# A nanobody against a TIGR04076 family protein

The target was a TIGR04076 family protein from unclassified Candidatus Bathyarchaeota, possibly just one domain of it.

Target sequence: MKSYKLIGKIVKVEGECVARHHIGEEFDLTLYSEKADKFPRTPNVCGFLYNAIFPYLVALQFGGVFSWEKDKDKFLAGCPDNYKVVIEIRRVRT

Starting nanobody, numbered sequentially along the chain: EVQLVESGGGTVQPGGSLRLSCEVSGTTKKIISMGWDRQAPGKQRELVATIRIDGSEHYADSVKGRFAISRDKDKNTVYLEMNNLKPEDTAVYYCDVLLAVGPPGPVAHSWGQGTQVTVSS

Backbone model:
């Protein structure tokens, strides 16, 4: 089975983020590894942003692809607060 | 494929003005926002201004009151009026667009090639 690491990076912030995110913050968003003997805890990321992207994290973790993304190992999304924060998630093979 | 074509950069003296333009084409996707970033040598790229499709505007604190963003509703063209320019404004200015893709939430984000703005005496 393929093993993936998911790395998130804040790439855009319009105005002020109530959760205090800033451009350049990075997060390990990996949900699961067949090789690991534990599950990672949720990183320090806005709960509303995390909830909004979670279904896509699951798809990425388990080998999914998105038809709107040219790079199959990349996903980009805006937060529920009117897209004020944009996060890029990259899937990295381990 | 989305295309962004920037123009209007150049060299001006302190206190001068420039108007940047960017035409966004090659997409039928819904535009969430258009805007401008800048990057000075040795510094990180920073957001300068954005305008949303509903006309709402956002500015970096460093440019508030001096810069004005606007759009041409007919052409998907965004403008940046830069007044009272300072040496600190010297940078490559990049036009950008944020597009809605797929279900609600996912986006595409694209930048142009950049246009140089130099403020020097």
């Amino acid at each position: 089975m393929k093993s993936y690491k998911l790395i998130g990076k804040i790439v855009k912030v319009e105005g002020e983020c109530v959760a205090r995110h800033h451009i350049g913050e990075e997060f390990d968003l990996t949900l699961y590894s067949e090789k690991a003997d534990k599950f990672p805890r949720t990183p320090n990321v806005c709960g509303f942003l995390y909830n909004a992207i979670f279904p896509y994290l699951v798809a990425l973790q388990f080998g999914g692809v998105f038809s709107w993304e040219k790079d199959k190992d990349k996903f980009l999304a805006g937060c529920p607060d009117n897209y004020k924060v944009v996060i890029e998630i990259r899937r990295v093979r381990t | 494929e989305v295309q962004l074509v920037e123009s209007g950069g150049g060299t001006v003296q302190p206190g001068g003005s420039l108007r940047l333009s960017c035409e966004v084409s090659g997409t039928t996707k819904k535009i969430i926002s258009m805007g401008w970033d800048r990057q000075a040598p040795g510094k990180q790229r920073e957001l300068v201004a954005t305008i949303r499709i509903d006309g709402s505007e956002h500015y970096a604190d460093s440019v508030k009151g001096r810069f004005a963003i606007s759009r041409d509703k007919d052409k998907n063209t965004v403008y940046l009026e830069m007044n009272n320019l300072k040496p600190e404004d010297t940078a490559v200015y990049y036009c950008d667009v944020l597009l809605a893709v797929g279900p609600p939430g996912p986006v595409a984000h694209s930048w142009g090639q950049g246009t140089q703005v130099t403020v020097s005496s």

All structures and binding outcomes here came from computation, and none was measured.

## I32T + L98W

The binder's I32, in CDR1, lay against the target's Y83, and its L98, in CDR3, against the target's V86. With I32T + L98W, predicted binding deteriorated. The variant had no reliable pose, so its contacts could not be read. Either a polar threonine beside an aromatic ring or a bulky tryptophan beside V86 could have been responsible.

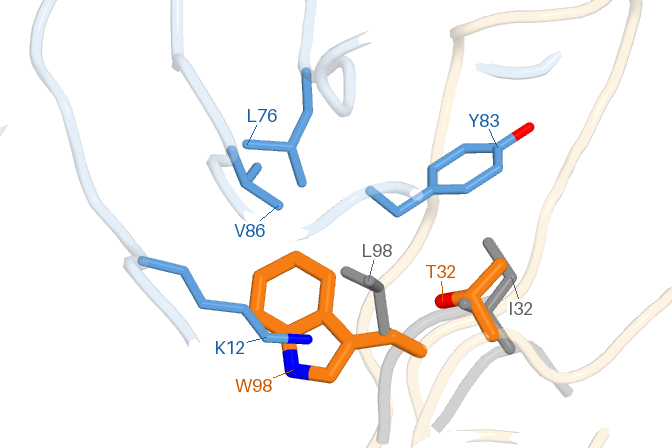
L98W + I32T near the target's K12, L76, Y83 and V86, with old side chains in gray, new ones in orange and target residues in blue. These views use one predicted model apiece and draw its polar contacts as dashes; only those that persist from model to model count as bonds in the text.

## S33E + L98I

S33 in CDR1 only grazed the target's K12, while L98 rested on its V86. The binder with S33E + L98I was predicted to be a far weaker hit than the parent, again without a dependable pose. Glutamate might have been repelled by the target's E14, or isoleucine might have branched in the wrong place.

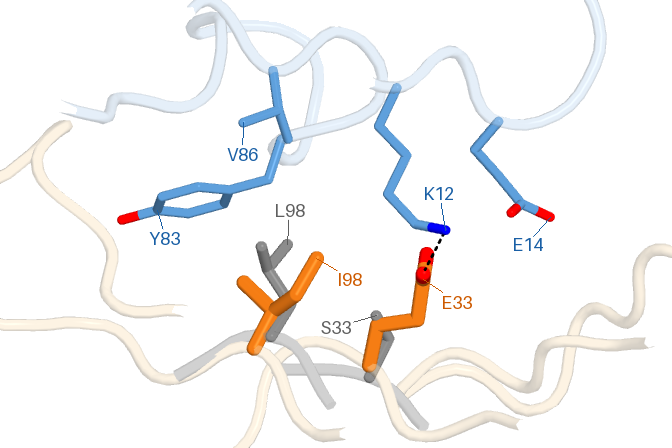
L98I + S33E with the target's K12, E14, Y83 and V86.

## L98M

This time L98, the partner of the target's V86, was changed alone. L98M appeared to impair modelled binding severely, and no convincing complex emerged. Methionine is similarly sized and hydrophobic, so the position probably depended on leucine's particular shape.

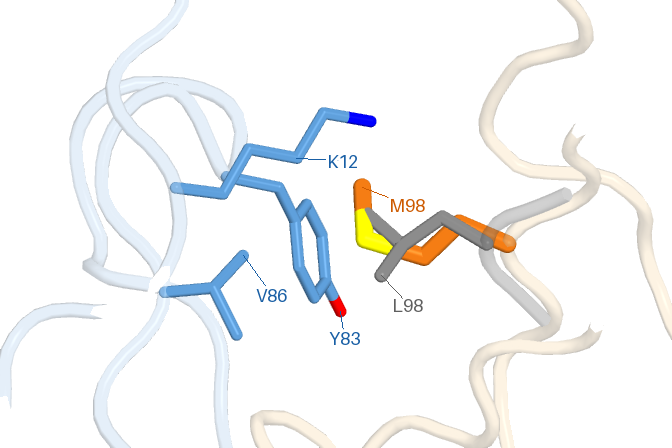
L98M with the target's K12, Y83 and V86.

## P106E

P106 in CDR3 sat among the target's aromatic Y56, W68 and F75. When it became glutamate, predicted binding went down sharply and the pose became uncertain. Burying a carboxylate among those rings, with the target's acidic E69 nearby, would likely be costly.

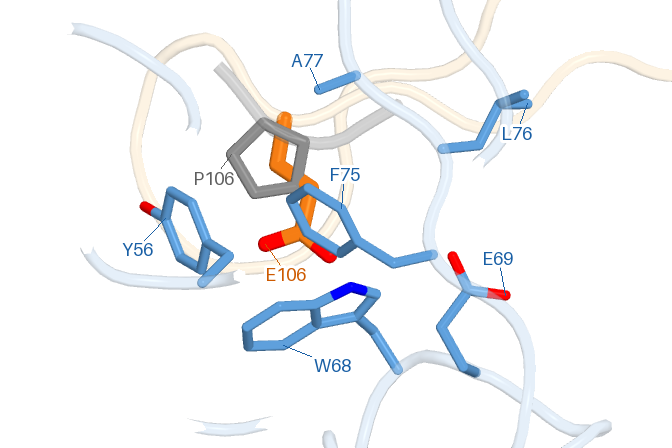
P106E laid onto the parent's pose, with the target's Y56, W68, E69 and F75.

## R52F

R52 in CDR2 formed a salt bridge with the target's E14, hydrogen-bonded to the side chain and backbone of its N82, and lay against both residues. For R52F, computed binding deteriorated greatly, leaving no trustworthy pose. Phenylalanine has neither charge nor side-chain donors, so this polar patch was presumably left unsatisfied.

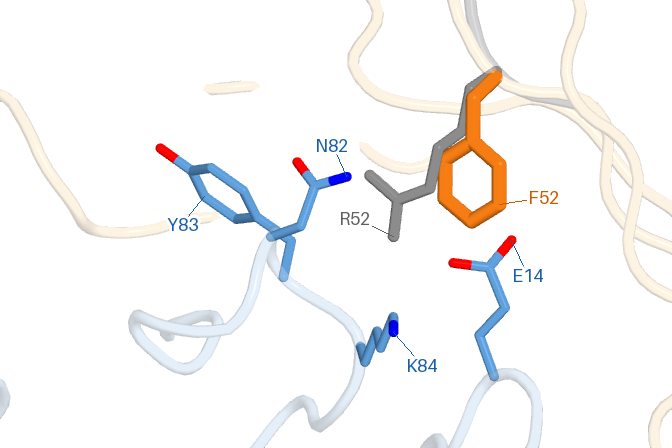
R52F laid onto the parent's pose, with the target's E14, N82, Y83 and K84.

## G102F

G102 in CDR3 just brushed the target's W68. The G102F binder was predicted to be comparable to the parent and was not kept. The new ring only skimmed the target's Y56, while the binder's P103 lost its packing on Y56 and W68 and its G105 lost a backbone hydrogen bond to the target's Y83. The contacts did not explain why those losses cost so little.

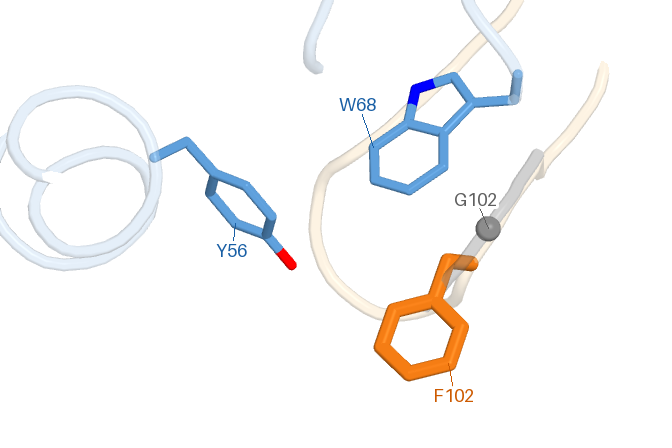
G102F with the target's Y56 and W68.

## I53P

I53 in CDR2 made no lasting contact with the target. I53P appeared to improve predicted binding and became the parent. Proline made no lasting contact either, so the interface offered no direct explanation. Its restricted backbone may have steadied the loop carrying the binder's R52.

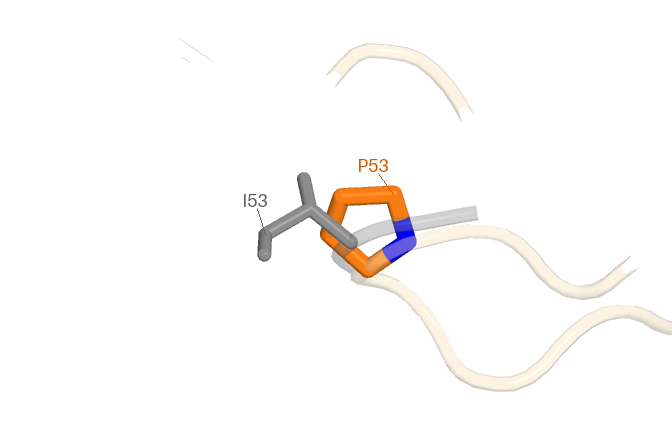
I53P, with no target residue close enough to be drawn.

## P106L

Here the binder's P106, nestled against the target's Y56, W68 and F75, became leucine. Predicted binding went up, and the mutation was carried forward. L106 kept those partners and also reached the target's F66 and A77. The binder's P104 gained a backbone hydrogen bond to Y56, although G105 lost its bond to the target's Y83. Taken with the glutamate result, this suggested a greasy pocket that proline had only partly filled.

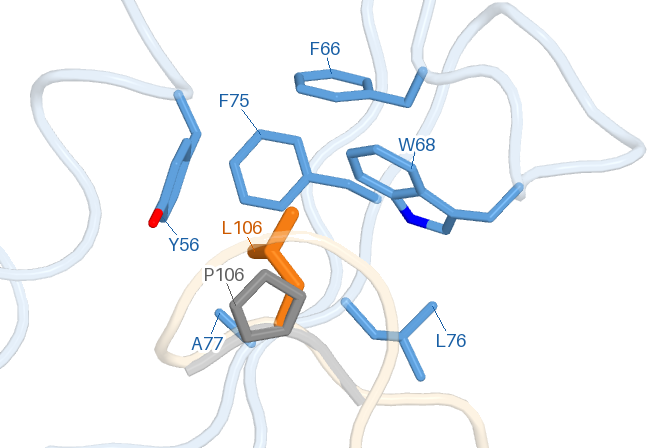
P106L among the target's Y56, F66, W68, F75 and A77.

## I32T

The binder's I32, against the target's Y83, was now mutated on its own. For I32T, binding probably deteriorated, according to the prediction. Threonine still touched Y83, and the binder's framework E1 regained a salt bridge to the target's K70. The smaller, more polar side chain was likely a poorer match for the ring than isoleucine.

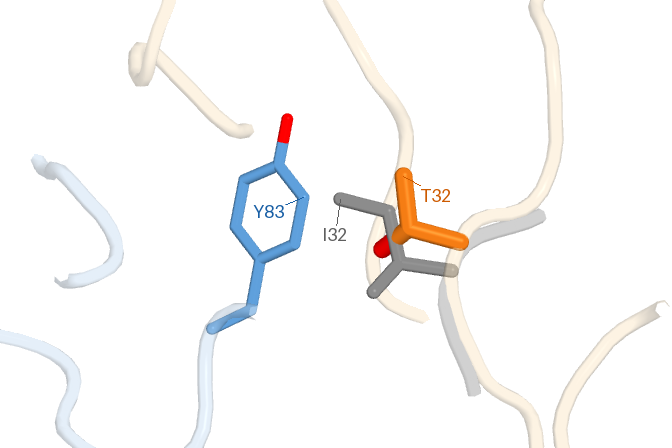
I32T beside the target's Y83.

## V101Y

V101 in CDR3 leaned on the target's W68. The binder with V101Y was a weaker predicted hit than the parent. Tyrosine kept that packing and added a hydrogen bond to the W68 backbone, but the binder's L106 lost touch with the target's F66. The larger ring may have shifted the loop, trading buried contact for a less valuable polar bond.

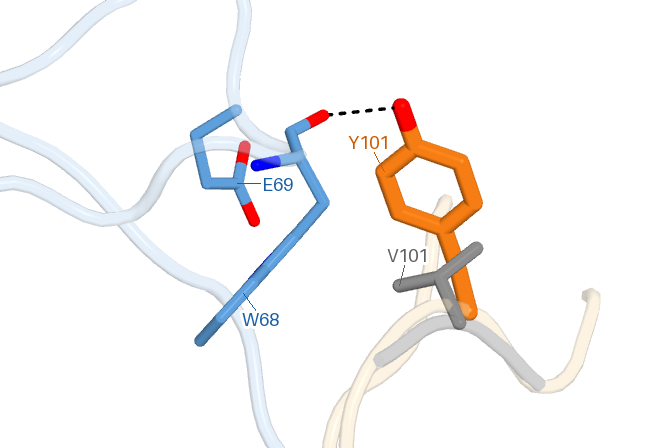
V101Y with the target's W68 and E69.

## I32W + P103V

The binder's I32 met the target's Y83, and P103 in CDR3 lay across the target's Y56 and W68. I32W + P103V appeared to impair computed binding. Both replacements kept the same partners, so the contacts neither explained the decline nor showed which mutation caused it.

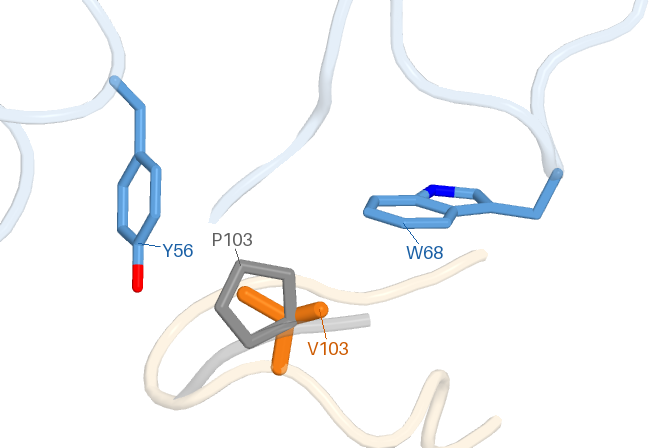
P103V with the target's Y56 and W68.

## I32V + R52Q

This variant shortened I32, next to the target's Y83, and neutralized R52, which held the target's E14 and N82. Predicted binding went down. V32 still touched Y83, and Q52 hydrogen-bonded to both E14 and N82, but the salt bridge was gone. The binder's S33 also replaced its T50 as a hydrogen-bond partner of E14. Losing the charge was a plausible cause, though the valine may have contributed.

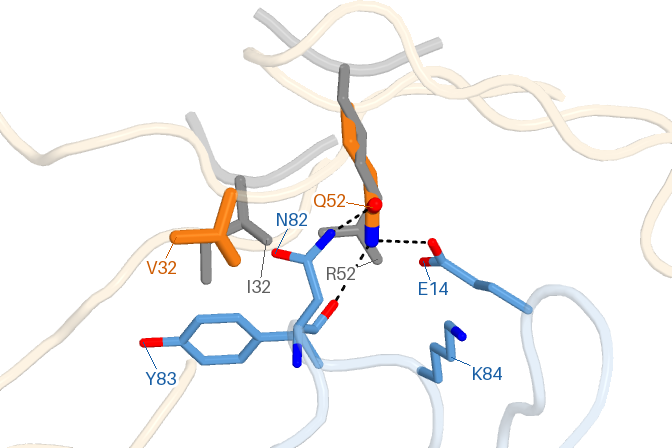
R52Q + I32V with the target's E14, N82, Y83 and K84.

## G105F

G105 in CDR3 made a backbone-to-backbone hydrogen bond with the target's G78. For G105F, predicted binding improved, and the variant became the parent. The bond survived, and the new ring settled against the target's A52 and P80. It probably covered a nonpolar surface that glycine had left bare.

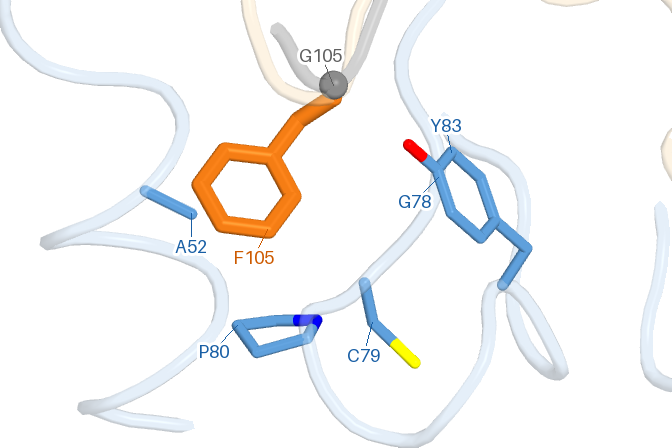
G105F with the target's A52, G78 and P80.

## L98S

The binder's L98, still against the target's V86, was cut back to serine. This variant was modelled as a weaker hit than the parent. S98 scarcely reached the target's K12 and V86. Elsewhere, the binder's S33 and F105 backbone gained hydrogen bonds to the target's K12 and Y83, respectively, and its W111 met the target's V11. These apparently could not make up for leucine's fit.

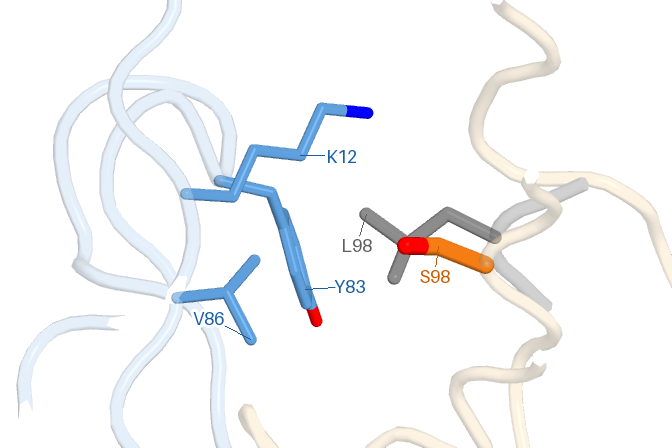
L98S with the target's K12, Y83 and V86.

## R52K

The binder's R52, paired with the target's E14 and bonded to its N82, became lysine. R52K appeared to have little effect on predicted binding, and arginine was retained. Lysine preserved the salt bridge, the packing on N82 and the bond to its backbone, losing only the bond to its side chain. Positive charge thus seemed to matter more than arginine's exact bonding pattern.

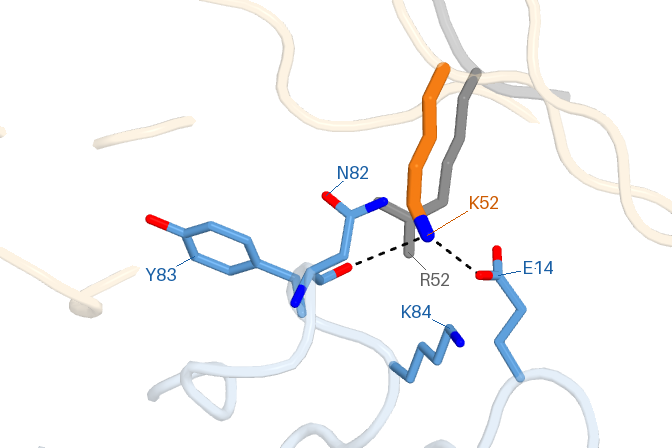
R52K with the target's E14, N82, Y83 and K84.

## P103I + A108I

In CDR3, P103 lay on the target's Y56 and W68, while A108 had no consistent partner. With isoleucine at both positions, predicted binding stayed about level, and the parent stood. I103 kept proline's partners and I108 reached W68. Either the added contact was worth little here, or the mutations offset each other.

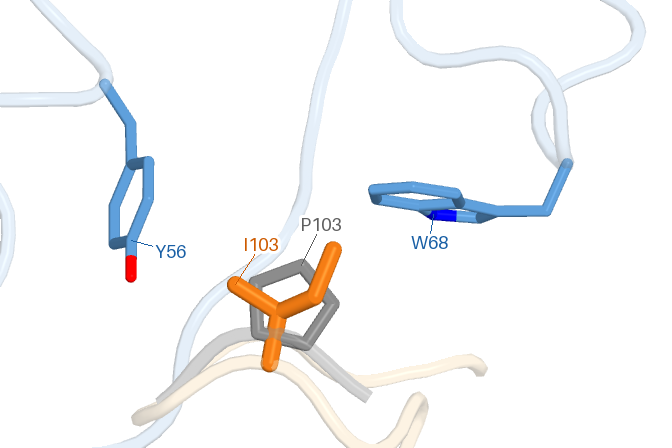
P103I with the target's Y56 and W68.

## P103G

Next, the side chain of the binder's P103 was removed from its place against the target's Y56 and W68. For P103G, computed binding persisted roughly unchanged, and the mutation was not adopted. Glycine made only glancing contact with Y56, suggesting that packing at this position contributed little.

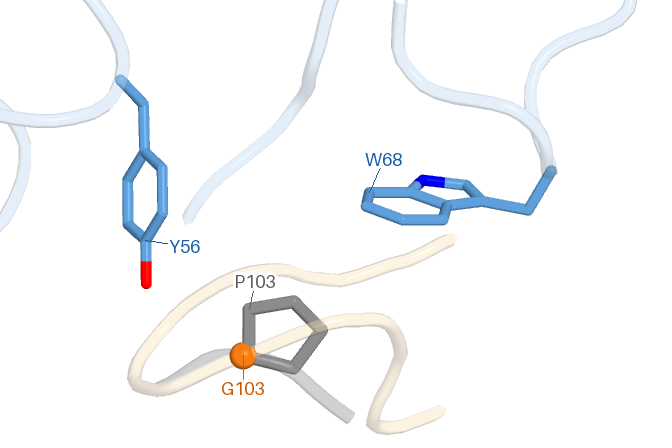
P103G with the target's Y56 and W68.

## A108I + H109L

A108 made no stable contact, and its CDR3 neighbor H109 only grazed the target's K12 and L76. The binder with A108I + H109L was predicted to be a stronger hit and became the parent. I108 lay against the target's W68 and L109 against K12, presumably along the lysine's aliphatic stem, while the binder's T50 lost its hydrogen bond to the target's E14. Added hydrophobic burial probably helped. The neutral result with P103I + A108I hinted that leucine mattered, but neither mutation was tested alone.

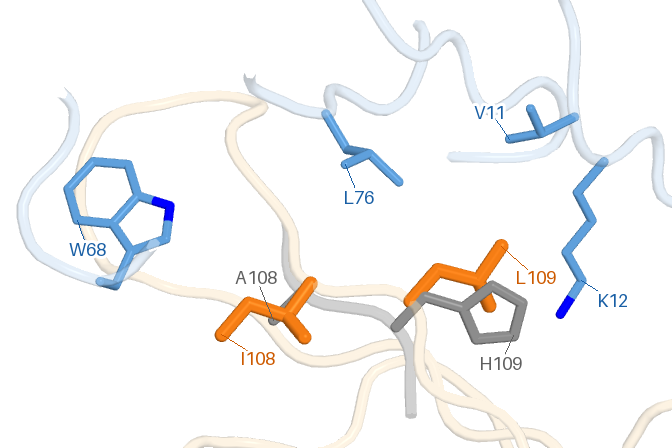
H109L + A108I with the target's V11, K12, W68 and L76.

## R52L

The binder's R52, still engaging the target's E14 and N82, was replaced by leucine. R52L appeared to impair predicted binding severely. Leucine lay against the target's E14 and K84 but made none of arginine's polar bonds. The binder's T50 regained its bond to E14 and its P53 met the target's N82 and Y83, while its framework L47 left the target's K12. As with phenylalanine, a hydrophobe seemed unable to stand in for the charge.

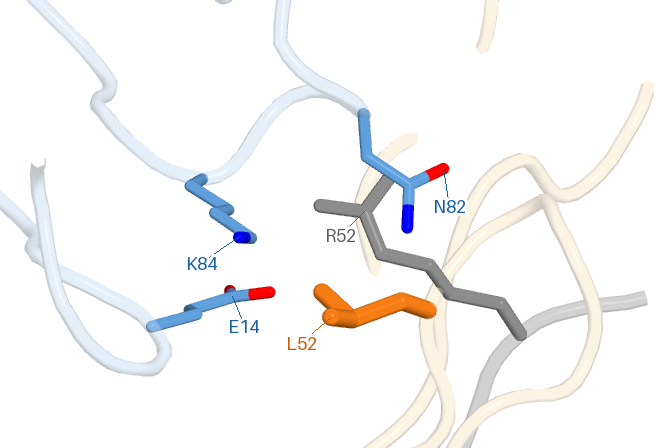
R52L, with the parent laid onto the new pose and the target's E14, N82 and K84 drawn.

## I53P + G105F + P106L + A108I + H109L

The best design combined these mutations. It was predicted to bind far better than the starting nanobody, with a confidently modelled interface.

Final sequence: EVQLVESGGGTVQPGGSLRLSCEVSGTTKKIISMGWDRQAPGKQRELVATIRPDGSEHYADSVKGRFAISRDKDKNTVYLEMNNLKPEDTAVYYCDVLLAVGPPFLVILSWGQGTQVTVSS

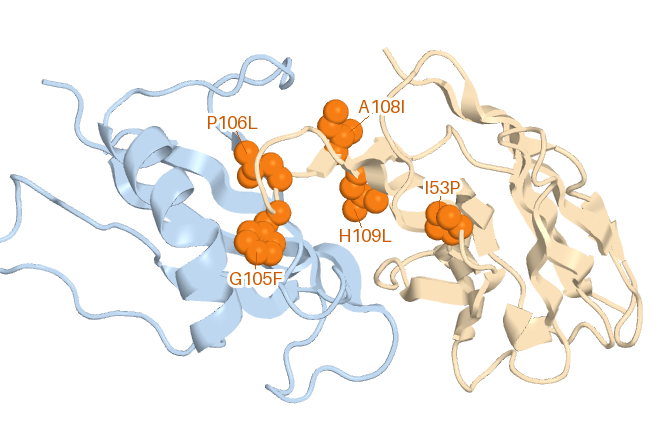
The final complex, with the target in pale blue, the binder in pale orange and side chains that differ from the start as orange spheres.

## What the target wanted from a binder

The predictions favored a hydrophobic CDR3 held by backbone hydrogen bonds, from binder positions 104, 105 and 107 to the target's Y56, G78 and L76, respectively. On that scaffold they preferred phenylalanine at 105 over the target's A52 and P80, and leucine at 106 in the aromatic pocket of Y56, F66, W68 and F75. Isoleucine at 108 and leucine at 109, facing the target's W68 and K12, were favored as a pair.

On the polar side, they favored arginine or lysine at binder position 52, opposite the target's E14 and N82, and proline at 53, probably for an indirect reason. The binder's D96, salt-bridged to the target's K12, and V107, against its L76, A77 and Y83, were never varied.

Every variant that replaced the binder's L98, I32 or V101 fared worse, although several carried a second mutation. Positions 102 and 103 tolerated some changes without gain. The predictions argued most strongly against an acid at 106, a hydrophobe at 52 and even a conservative swap at 98.